# Nanobody substitutions against a BadF/BadG/BcrA/BcrD type ATPase domain

This site on the ATPase BadF/BadG/BcrA/BcrD type domain-containing protein poses a mixed chemical problem. Exposed hydrophobic side chains lie among acidic and basic ones, so a binder must cover nonpolar surface while leaving nearby charges either hydrated or paired.

Target sequence: MIFAGVDVGSMSAEAVLFDGEKILAHSTIVVKPNPLQSATIVMDTVLAESGLTYDDVTYCVSTGYGRERIPFAQHDVSEISCHGKGAVWAIPSIKTVIDIGGQDSKVIRVDANGDMDDFVMNDKCAAGTGRFLEGIAKTFHLHVSDLGVLALNGTDPAPINSICTVFANFDVMCMLAEGQTKENIAYGVSNVLARRIFGLVSKVGLVEDVCITGGVAKNQGVVRSLEDIMEVPIQKLPVDSQIVGALGAALFACQRYENLQEKNKAEAN

Starting nanobody: QLQLVESGGGLVQAGGSMRLSCAASRNIFAYDIGWHRQAPGKQRELVAKINSEGTRYADSVKGRFTISRDNTKNTVYLQMNSLKVEDTAVYYCAAKNDGGEWGYWGQGTQVTVSS

Modelled complex:
């Protein structure tokens, strides 16, 4: 049996095919303006790569911003529930999930089943999100993926005090003019993001083991800064950190299908 | 786990207004929260829903009811204006569980609209 998860976020969309034991295929894109278009592209990609069709998918769950607009999904589940479920499936010892998204960041406490115990969220403040990093990369005329390497090559983090993206960009420009290196500025930027995320972690309570999900998890400068401020290690996921929401949706698809089969069996008897 | 407690129900004249409150035992921002109602002899129906993406209303209450929330107080409100006798029901606050089903329910509060 084949289960699918589709995550249509604000910045990226993902699909995962799952057979009940392992991930068969996954795909990630930058979102299109229409959530259904985004979901269709990632779903078509994983089906084509697996030699499957929509008819081969036993059950599909959608998640993320556009989850209610996906007609080929039989059910939808919140992104927070899916990130928790996916993280614990990947590493059963996880208790704290840090999701640094493009427009928001979340810290999710989970139980042994990956179900949510508590959470906290940074909404409307770009300084705690991937958009903060994108803004800084643009100021350097770099791709956002270059910032992690720059930060790791820094030796003394630049003192960045601004709490919003507009003011942080101004501070960066002033520091460049004063002779600060890009490496030390990227390190300082990583520390600003880490401090914002640690503020969220402190509100929900830090419980090991800890992982980070989303595209920002790939920035090793941010990971280092978070580990430093938290004083605990971040566990390395054995799956792409960007697909964890879609993986969680596929796991819920499997769980929901099994529950529906048990209900139908009880009614027939 | 998440506990929900409704308050604010009672008797009101047709055309009047009433505000229901739903106090949650913990942070509710990520939850889909909904007000459902059940009139005598009818099935329970969703009348308003709020989540991180916005609000949604049943056609029968659009323009008259407003769902809102205060995350600092872990409270969801239903402002009911221009009340009709047909709005008489037990009103339930509910939240979706991790599986995306309406899994957490309050005890309900009676709203009676007299003509």
């Amino acid at each position: 049996m084949i289960f699918a998860g589709v995550d249509v976020g604000s910045m990226s969309a993902e699909a995962v095919l799952f057979d009940g034991e392992k991930i068969l295929a996954h795909s990630t894109i930058v979102v299109k303006p229409n959530p259904l278009q985004s979901a269709t592209i990632v779903m078509d990609t994983v089906l084509a790569e697996s030699g499957l069709t929509y008819d081969d998918v036993t059950y599909c769950v959608s998640t993320g911003y556009g989850r209610e607009r996906i007609p080929f999904a039989q059910h939808d589940v919140s992104e927070i529930s899916c990130h928790g479920k996916g993280a614990v499936w990947a590493i059963p010892s996880i208790k704290t999930v840090i999701d640094i998204g493009g427009q928001d960041s979340k810290v999710i406490r989970v139980d042994a089943n990956g179900d949510m115990d508590d959470f906290v969220m940074n909404d409307k403040c770009a300084a705690g999100t991937g958009r903060f990093l994108e803004g800084i990369a643009k100021t350097f005329h770099l791709h956002v993926s270059d910032l992690g390497v720059l930060a790791l090559n820094g030796t003394d983090p630049a003192p960045i005090n601004s709490i919003c993206t507009v003011f942080a960009n101004f501070d960066v420009m002033c520091m460049l003019a004063e002779g600060q290196t890009k490496e030390n500025i990227a390190y300082g930027v990583s520390n600003v993001l880490a401090r914002r995320i640690f503020g969220l972690v402190s509100k929900v309570g830090l419980v090991e083991d800890v992982c980070i999900t989303g595209g920002v998890a790939k920035n090793q400068g941010v990971v280092r800064s978070l580990e430093d401020i938290m004083e605990v290690p971040i566990q390395k996921l054995p799956v792409d950190s960007q697909i964890v929401g879609a993986l969680g949706a596929a796991l819920f698809a499997c769980q929901r299908y099994e529950n529906l089969q048990e209900k139908n069996k009880a009614e027939a008897n | 786990q998440l506990q929900l407690v409704e308050s604010g129900g009672g008797l009101v004249q047709a055309g009047g207004s009433m505000r229901l409150s739903c106090a949650a035992s913990r942070n509710i921002f990520a939850y889909d929260i909904g007000w459902h109602r059940q009139a005598p002899g009818k099935q329970r129906e969703l009348v308003a829903k709020i989540n991180s993406e916005g609000t949604r209303y049943a056609d029968s209450v659009k323009g008259r009811f407003t769902i809102s929330r205060d995350n600092t107080k872990n409270t969801v409100y239903l402002q009911m204006n221009s009340l009709k006798v047909e709005d008489t029901a037990v009103y339930y606050c509910a939240a979706k569980n991790d599986g995306g089903e309406w899994g957490y329910w309050g005890q309900g509060t009676q709203v009676t609209v007299s003509s």

In the starting design, CDR1 covers the target's I80, M116, F119 and M121. CDR2 meets the target loop bearing Y65 and E68, while CDR3 reaches the target's strand residue H75 and helical residues S81, F252 and R256. All structures are computed, and every outcome is a prediction drawn from a modelled interface, not a measurement. Each design is made from and compared with the baseline, the best design so far.

## A30R

Arginine at CDR1 position 30 lowers predicted affinity. Alanine touches the target's I80 and F119, whereas arginine keeps only F119. Binder N27 also loses contact with target F119, and binder D98 with target F252. A long, charged side chain probably suits this hydrophobic patch poorly.

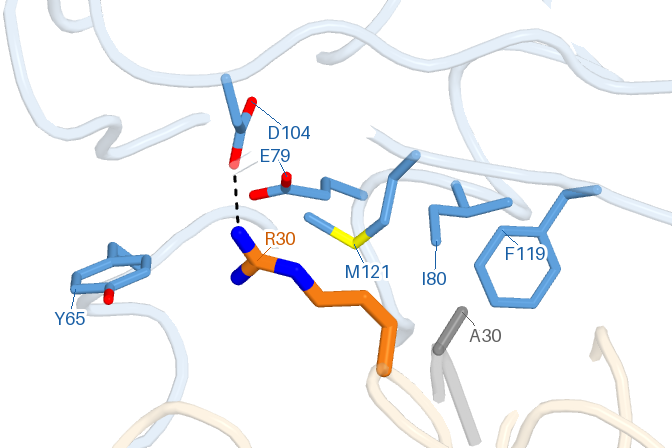
A30R near target I80 and F119, with the old side chain gray, the new one orange and target residues blue. The close-ups each come from a single predicted structure, whose polar contacts are dashed; only those that persist from model to model count as bonds in the text.

## E53S and G99N

This pair scores below the baseline. In CDR2, serine replaces packing against target Y65 with a hydrogen bond to its backbone. In CDR3, asparagine keeps the backbone hydrogen bond to target H75 and adds a bond to Q255. Binder R26 gains a salt bridge to target D118, and binder R56 settles against target E68. These added contacts do not explain the loss.

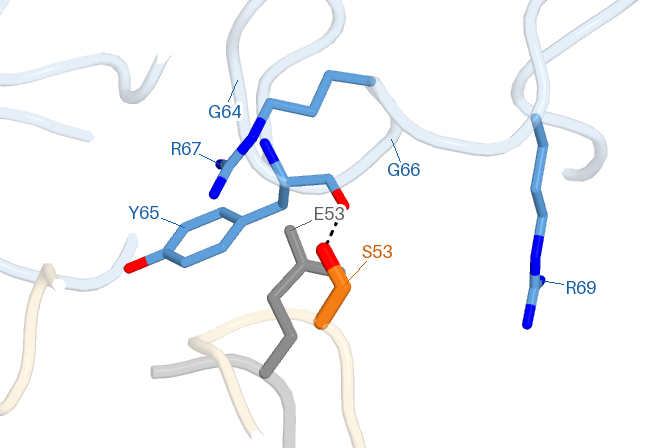
E53S beside target Y65, G66 and R67.

## N27Y and E101K

Together these substitutions bring a large predicted loss. In the baseline, N27 in CDR1 rests against target F119, and E101 in CDR3 forms a salt bridge with target R256. The variant cannot be placed reliably on the target. Lysine facing arginine could be repulsive, but the bulkier tyrosine may also contribute.

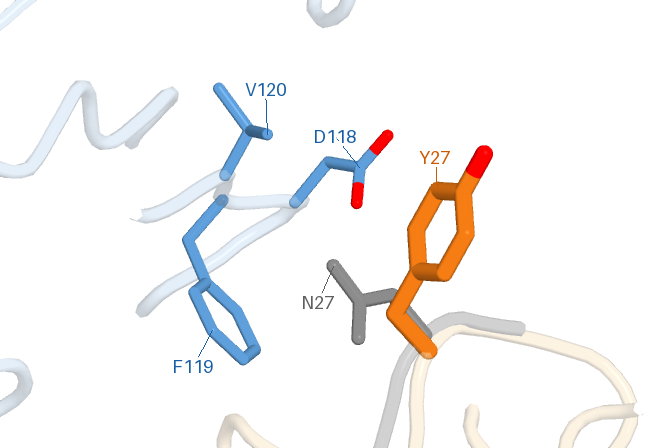
N27Y, laid onto the baseline pose, near target D118, F119 and V120.

## K49H

K49H is predicted to be tolerated, with essentially no change in affinity. The CDR2 lysine forms a salt bridge with target E68, which the shorter histidine hardly reaches. That bridge may add little, perhaps because binder R56 also pairs with E68. The baseline keeps lysine.

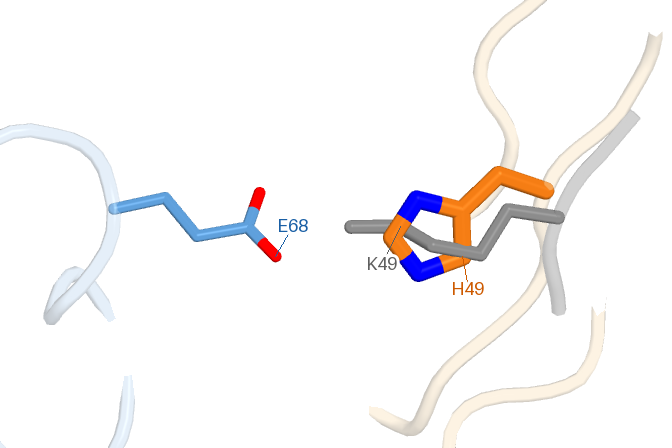
K49H opposite target E68.

## R26Y and F29V

Predicted affinity is lower with these CDR1 substitutions. R26 hydrogen-bonds to the backbone of target D117, while tyrosine finds no lasting partner. Valine retains the phenylalanine's contacts with target F119 and M121 but loses D123. Either change could account for the result.

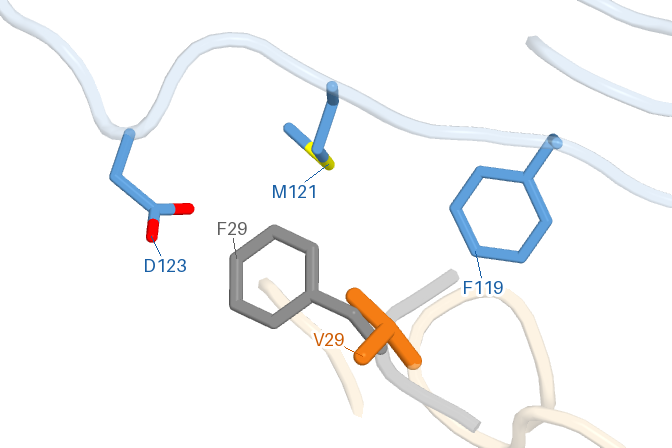
F29V beside target F119, M121 and D123.

## Y31A and R56N

This combination is predicted to be damaging. Y31 in CDR1 lies against target M116 and F119, and R56 in CDR2 pairs with target E68. Neither shorter replacement maintains a contact. Hydrophobic packing and a salt bridge disappear together, so their costs cannot be separated.

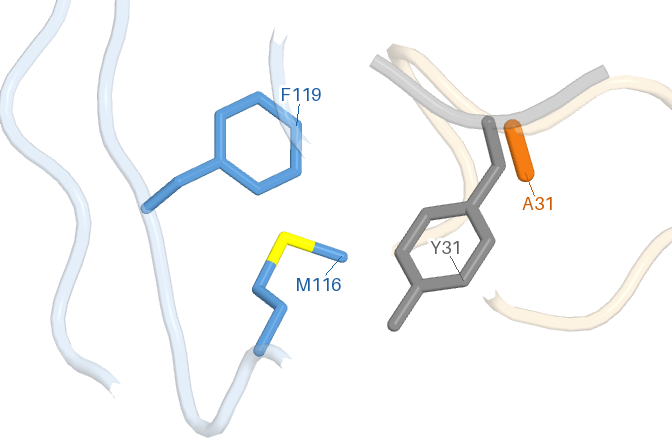
Y31A near target M116 and F119.

## A30P

Proline at position 30 yields a predicted gain and enters the baseline. It keeps alanine's contact with target F119 and exchanges I80 for M116. Binder N27 and Y31 lose their packing against target F119, and binder D98 against target F252. Proline may help by restraining CDR1 while remaining compact and nonpolar, unlike arginine. The contacts alone do not show why it is favored.

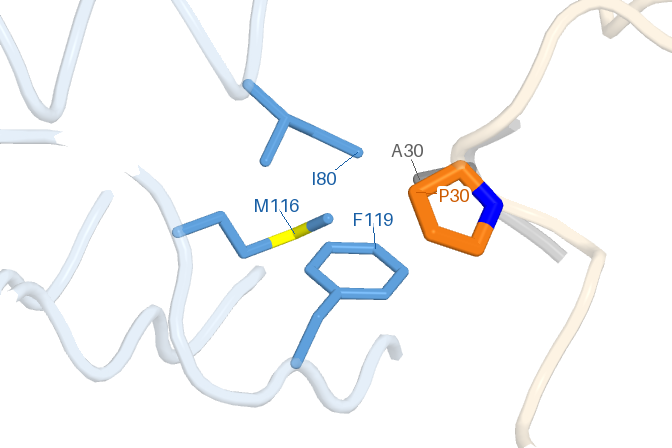
A30P among target I80, M116 and F119.

## E53H

E53H scores above the baseline and is carried forward with A30P. In the proline-containing design, E53 touches target Y65 and G66, bonds to the G66 and R67 backbone and forms a salt bridge with R67, but lies near the negative E68. Histidine rests against target Y65 and E79 and hydrogen-bonds to E79.

Relief of charge repulsion and the new bond plausibly outweigh what is given up. This includes binder N51's hydrogen bond to target E68, and binder R56 now also sits near the like-charged target R69.

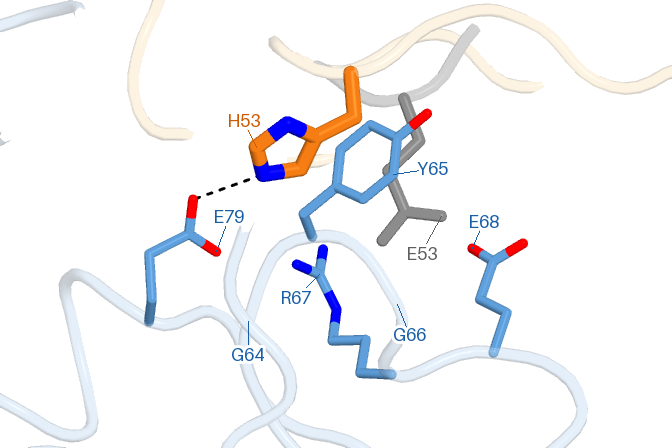
E53H with target Y65, R67, E68 and E79.

## G99Y

Tyrosine at CDR3 position 99 lowers predicted affinity. It preserves the backbone bond to target H75, adds a hydrogen bond to D115 and lies against F252 and Q255. However, binder N27 loses a bond to the target F119 backbone, and binder D98 loses packing against target D115. Accommodating the ring may disturb the fit elsewhere.

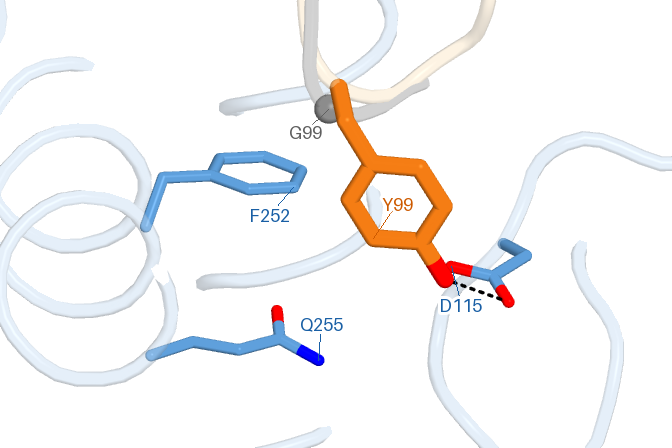
G99Y near target D115, F252 and Q255.

## D98E and G99A

These neighboring CDR3 substitutions produce a predicted loss. Glutamate still hydrogen-bonds to target S81, now through its backbone too, and remains near the negative D115. It lacks aspartate's packing against both residues and its bond to the target M116 backbone. Alanine keeps the target H75 bond and touches F252, while binder Y31 loses target M116. The loop may have little room for extra carbon, though neither substitution is isolated.

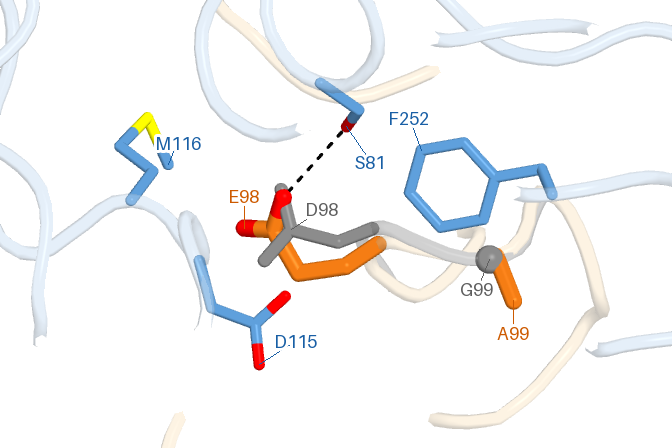
D98E and G99A with target S81, D115, M116 and F252.

## G99H

With histidine at position 99, predicted affinity is much lower. The backbone bond to target H75 persists and the ring adds contacts with F252 and Q255, which leaves the size of the loss unexplained. Every design replacing G99 scores below its baseline, suggesting that the loop needs glycine's small size or backbone freedom.

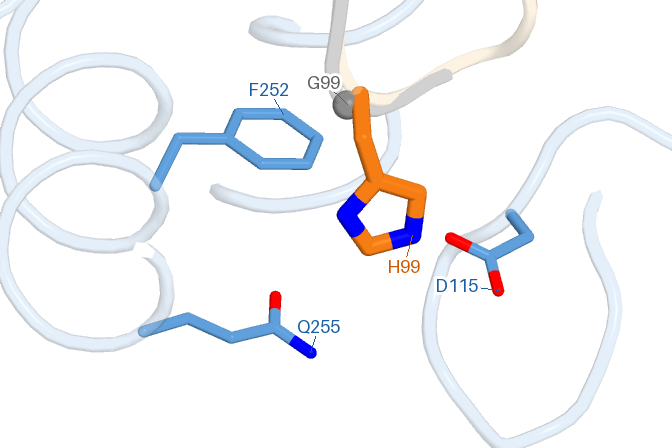
G99H near target D115, F252 and Q255.

## H53W and R56K

This CDR2 pair scores below the baseline. Tryptophan reproduces histidine's contacts with target Y65 and E79, including the hydrogen bond. Lysine keeps the salt bridge to target E68 and avoids arginine's proximity to target R69. The contacts offer no clear cause, and either ring size or salt-bridge geometry could matter.

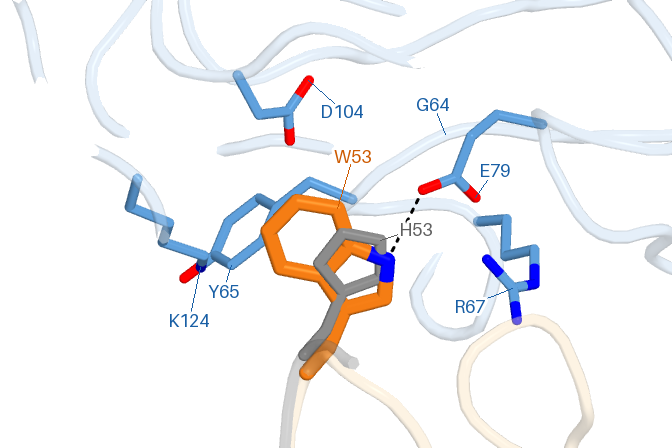
H53W beside target Y65, E79 and D104.

## H53L

Leucine at position 53 is predicted to be strongly damaging. It keeps contact with target Y65 but leaves E79 for R67 and E68. Binder N51 regains its bond to target E68, and binder R56 is no longer near target R69. The likely cost is losing the E79 hydrogen bond while placing a nonpolar group against charged residues.

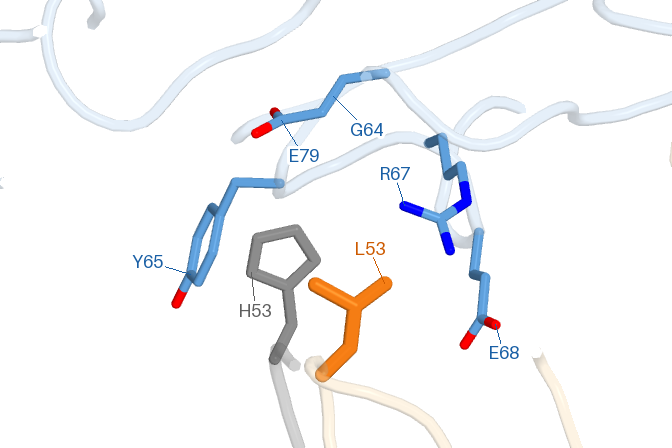
H53L among target Y65, R67, E68 and E79.

## G100Y

G100Y causes a large predicted loss. This CDR3 glycine only grazes the target strand at H75, D76 and V77, and the tyrosine variant has no dependable modelled placement. The ring may crowd the strand or force the loop into another shape.

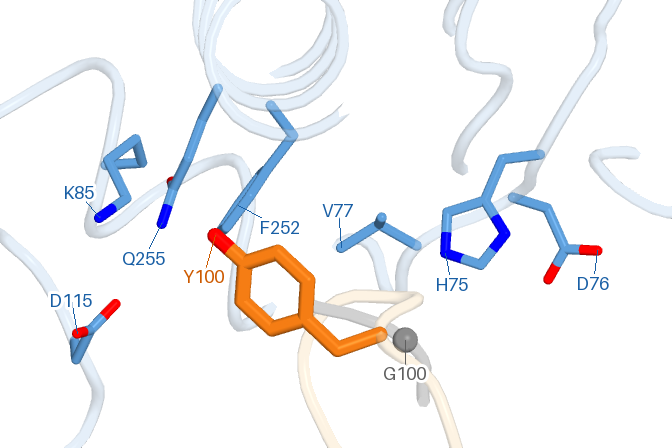
G100Y, laid onto the baseline pose, near target H75, D76, V77 and F252.

## F29I and S52Y

This pair is predicted to be advantageous, and both substitutions join the baseline. In CDR1, isoleucine keeps phenylalanine's contact with target F119 but gives up M121. In CDR2, where serine only skims target E79, tyrosine covers M121 and hydrogen-bonds to D104. Binder P30 also gains contact with target I80. Tyrosine's ring and hydroxyl seem suited to this mixed surface, but the gain can be assigned only to the pair.

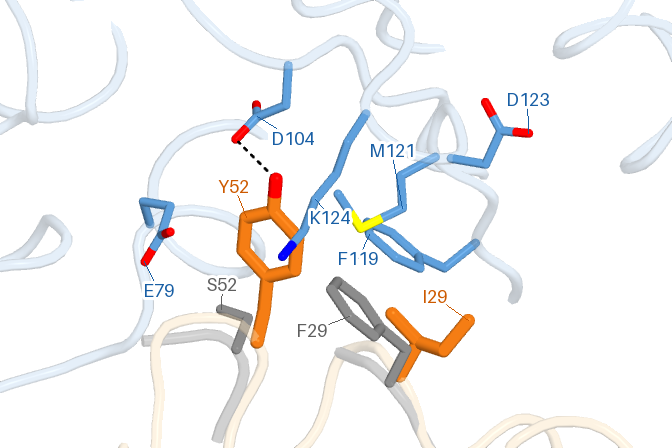
S52Y and F29I with target E79, D104, F119 and M121.

## G100Y with I29 and Y52 in place

On the updated baseline, G100Y again lowers predicted affinity sharply. Glycine still makes only marginal contact with target H75, D76 and V77, and the variant again cannot be positioned with confidence. The repeat suggests a problem local to CDR3.

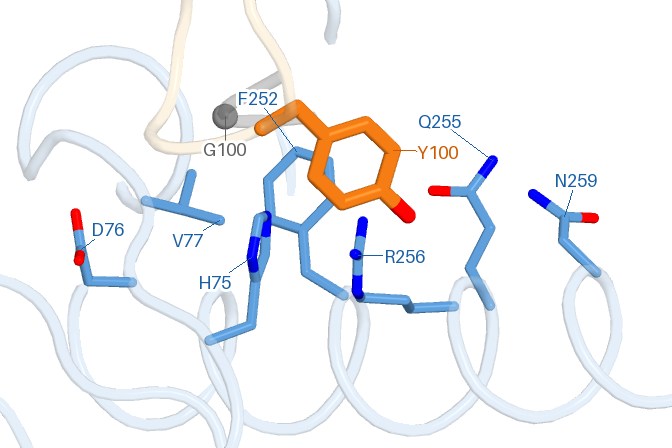
G100Y, laid onto the baseline pose, near target H75, V77, Q255 and R256.

## D98R

D98R scores far below the baseline. Arginine turns the like-charge pairing with target D115 into a salt bridge and keeps the backbone bond to S81. It loses aspartate's other hydrogen bond to S81, its packing there and its bond to the target M116 backbone. That close polar fit appears to matter more than complementing the nearby charge.

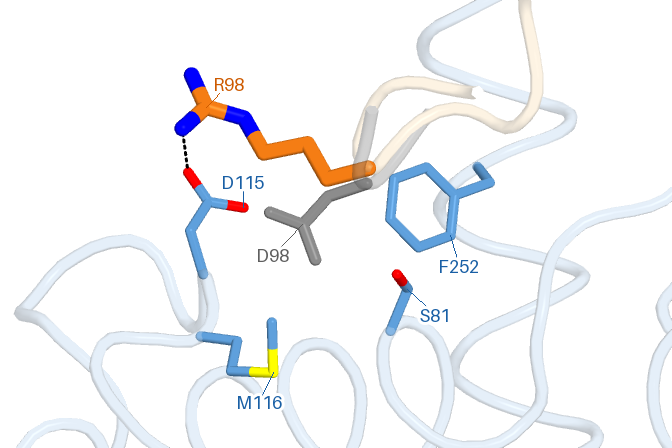
D98R with target S81, D115, M116 and F252.

## The resulting design and what the target favors

The best design carries F29I, A30P, S52Y and E53H. Its predicted affinity is much higher than that of the start, and its interface is modelled with confidence.

Final nanobody: QLQLVESGGGLVQAGGSMRLSCAASRNIIPYDIGWHRQAPGKQRELVAKINYHGTRYADSVKGRFTISRDNTKNTVYLQMNSLKVEDTAVYYCAAKNDGGEWGYWGQGTQVTVSS

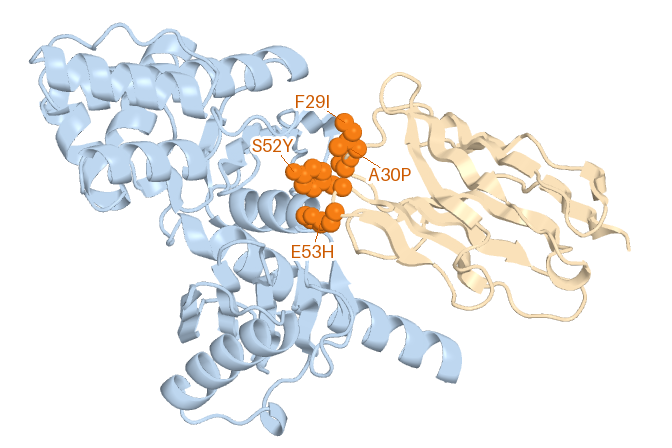
The final complex, with the target pale blue, the binder pale orange and side chains that differ from the start as orange spheres.

In CDR1, the predictions favor nonpolar coverage of target I80, M116 and F119, supplied here by I29, a compact P30 and Y31. Binder R26 and N27 bond to the target backbone alongside them, and D32 pairs with target R67.

In CDR2, they favor rings that can also donate hydrogen bonds to target acids: H53 to E79, and Y52, assessed only with I29, to D104. Binder K49 and R56 pair with target E68, although histidine is tolerated at 49.

In CDR3, they favor the short D98 for bonding to target S81 and the M116 backbone, followed by glycines at 99 and 100. The salt bridge from E101 to target R256 is retained, but its individual value is unresolved.

The predictions argue against arginine at 30 or 98, leucine at 53, and rings at 99 or 100, even where such a substitution adds a contact or an attractive charge pair.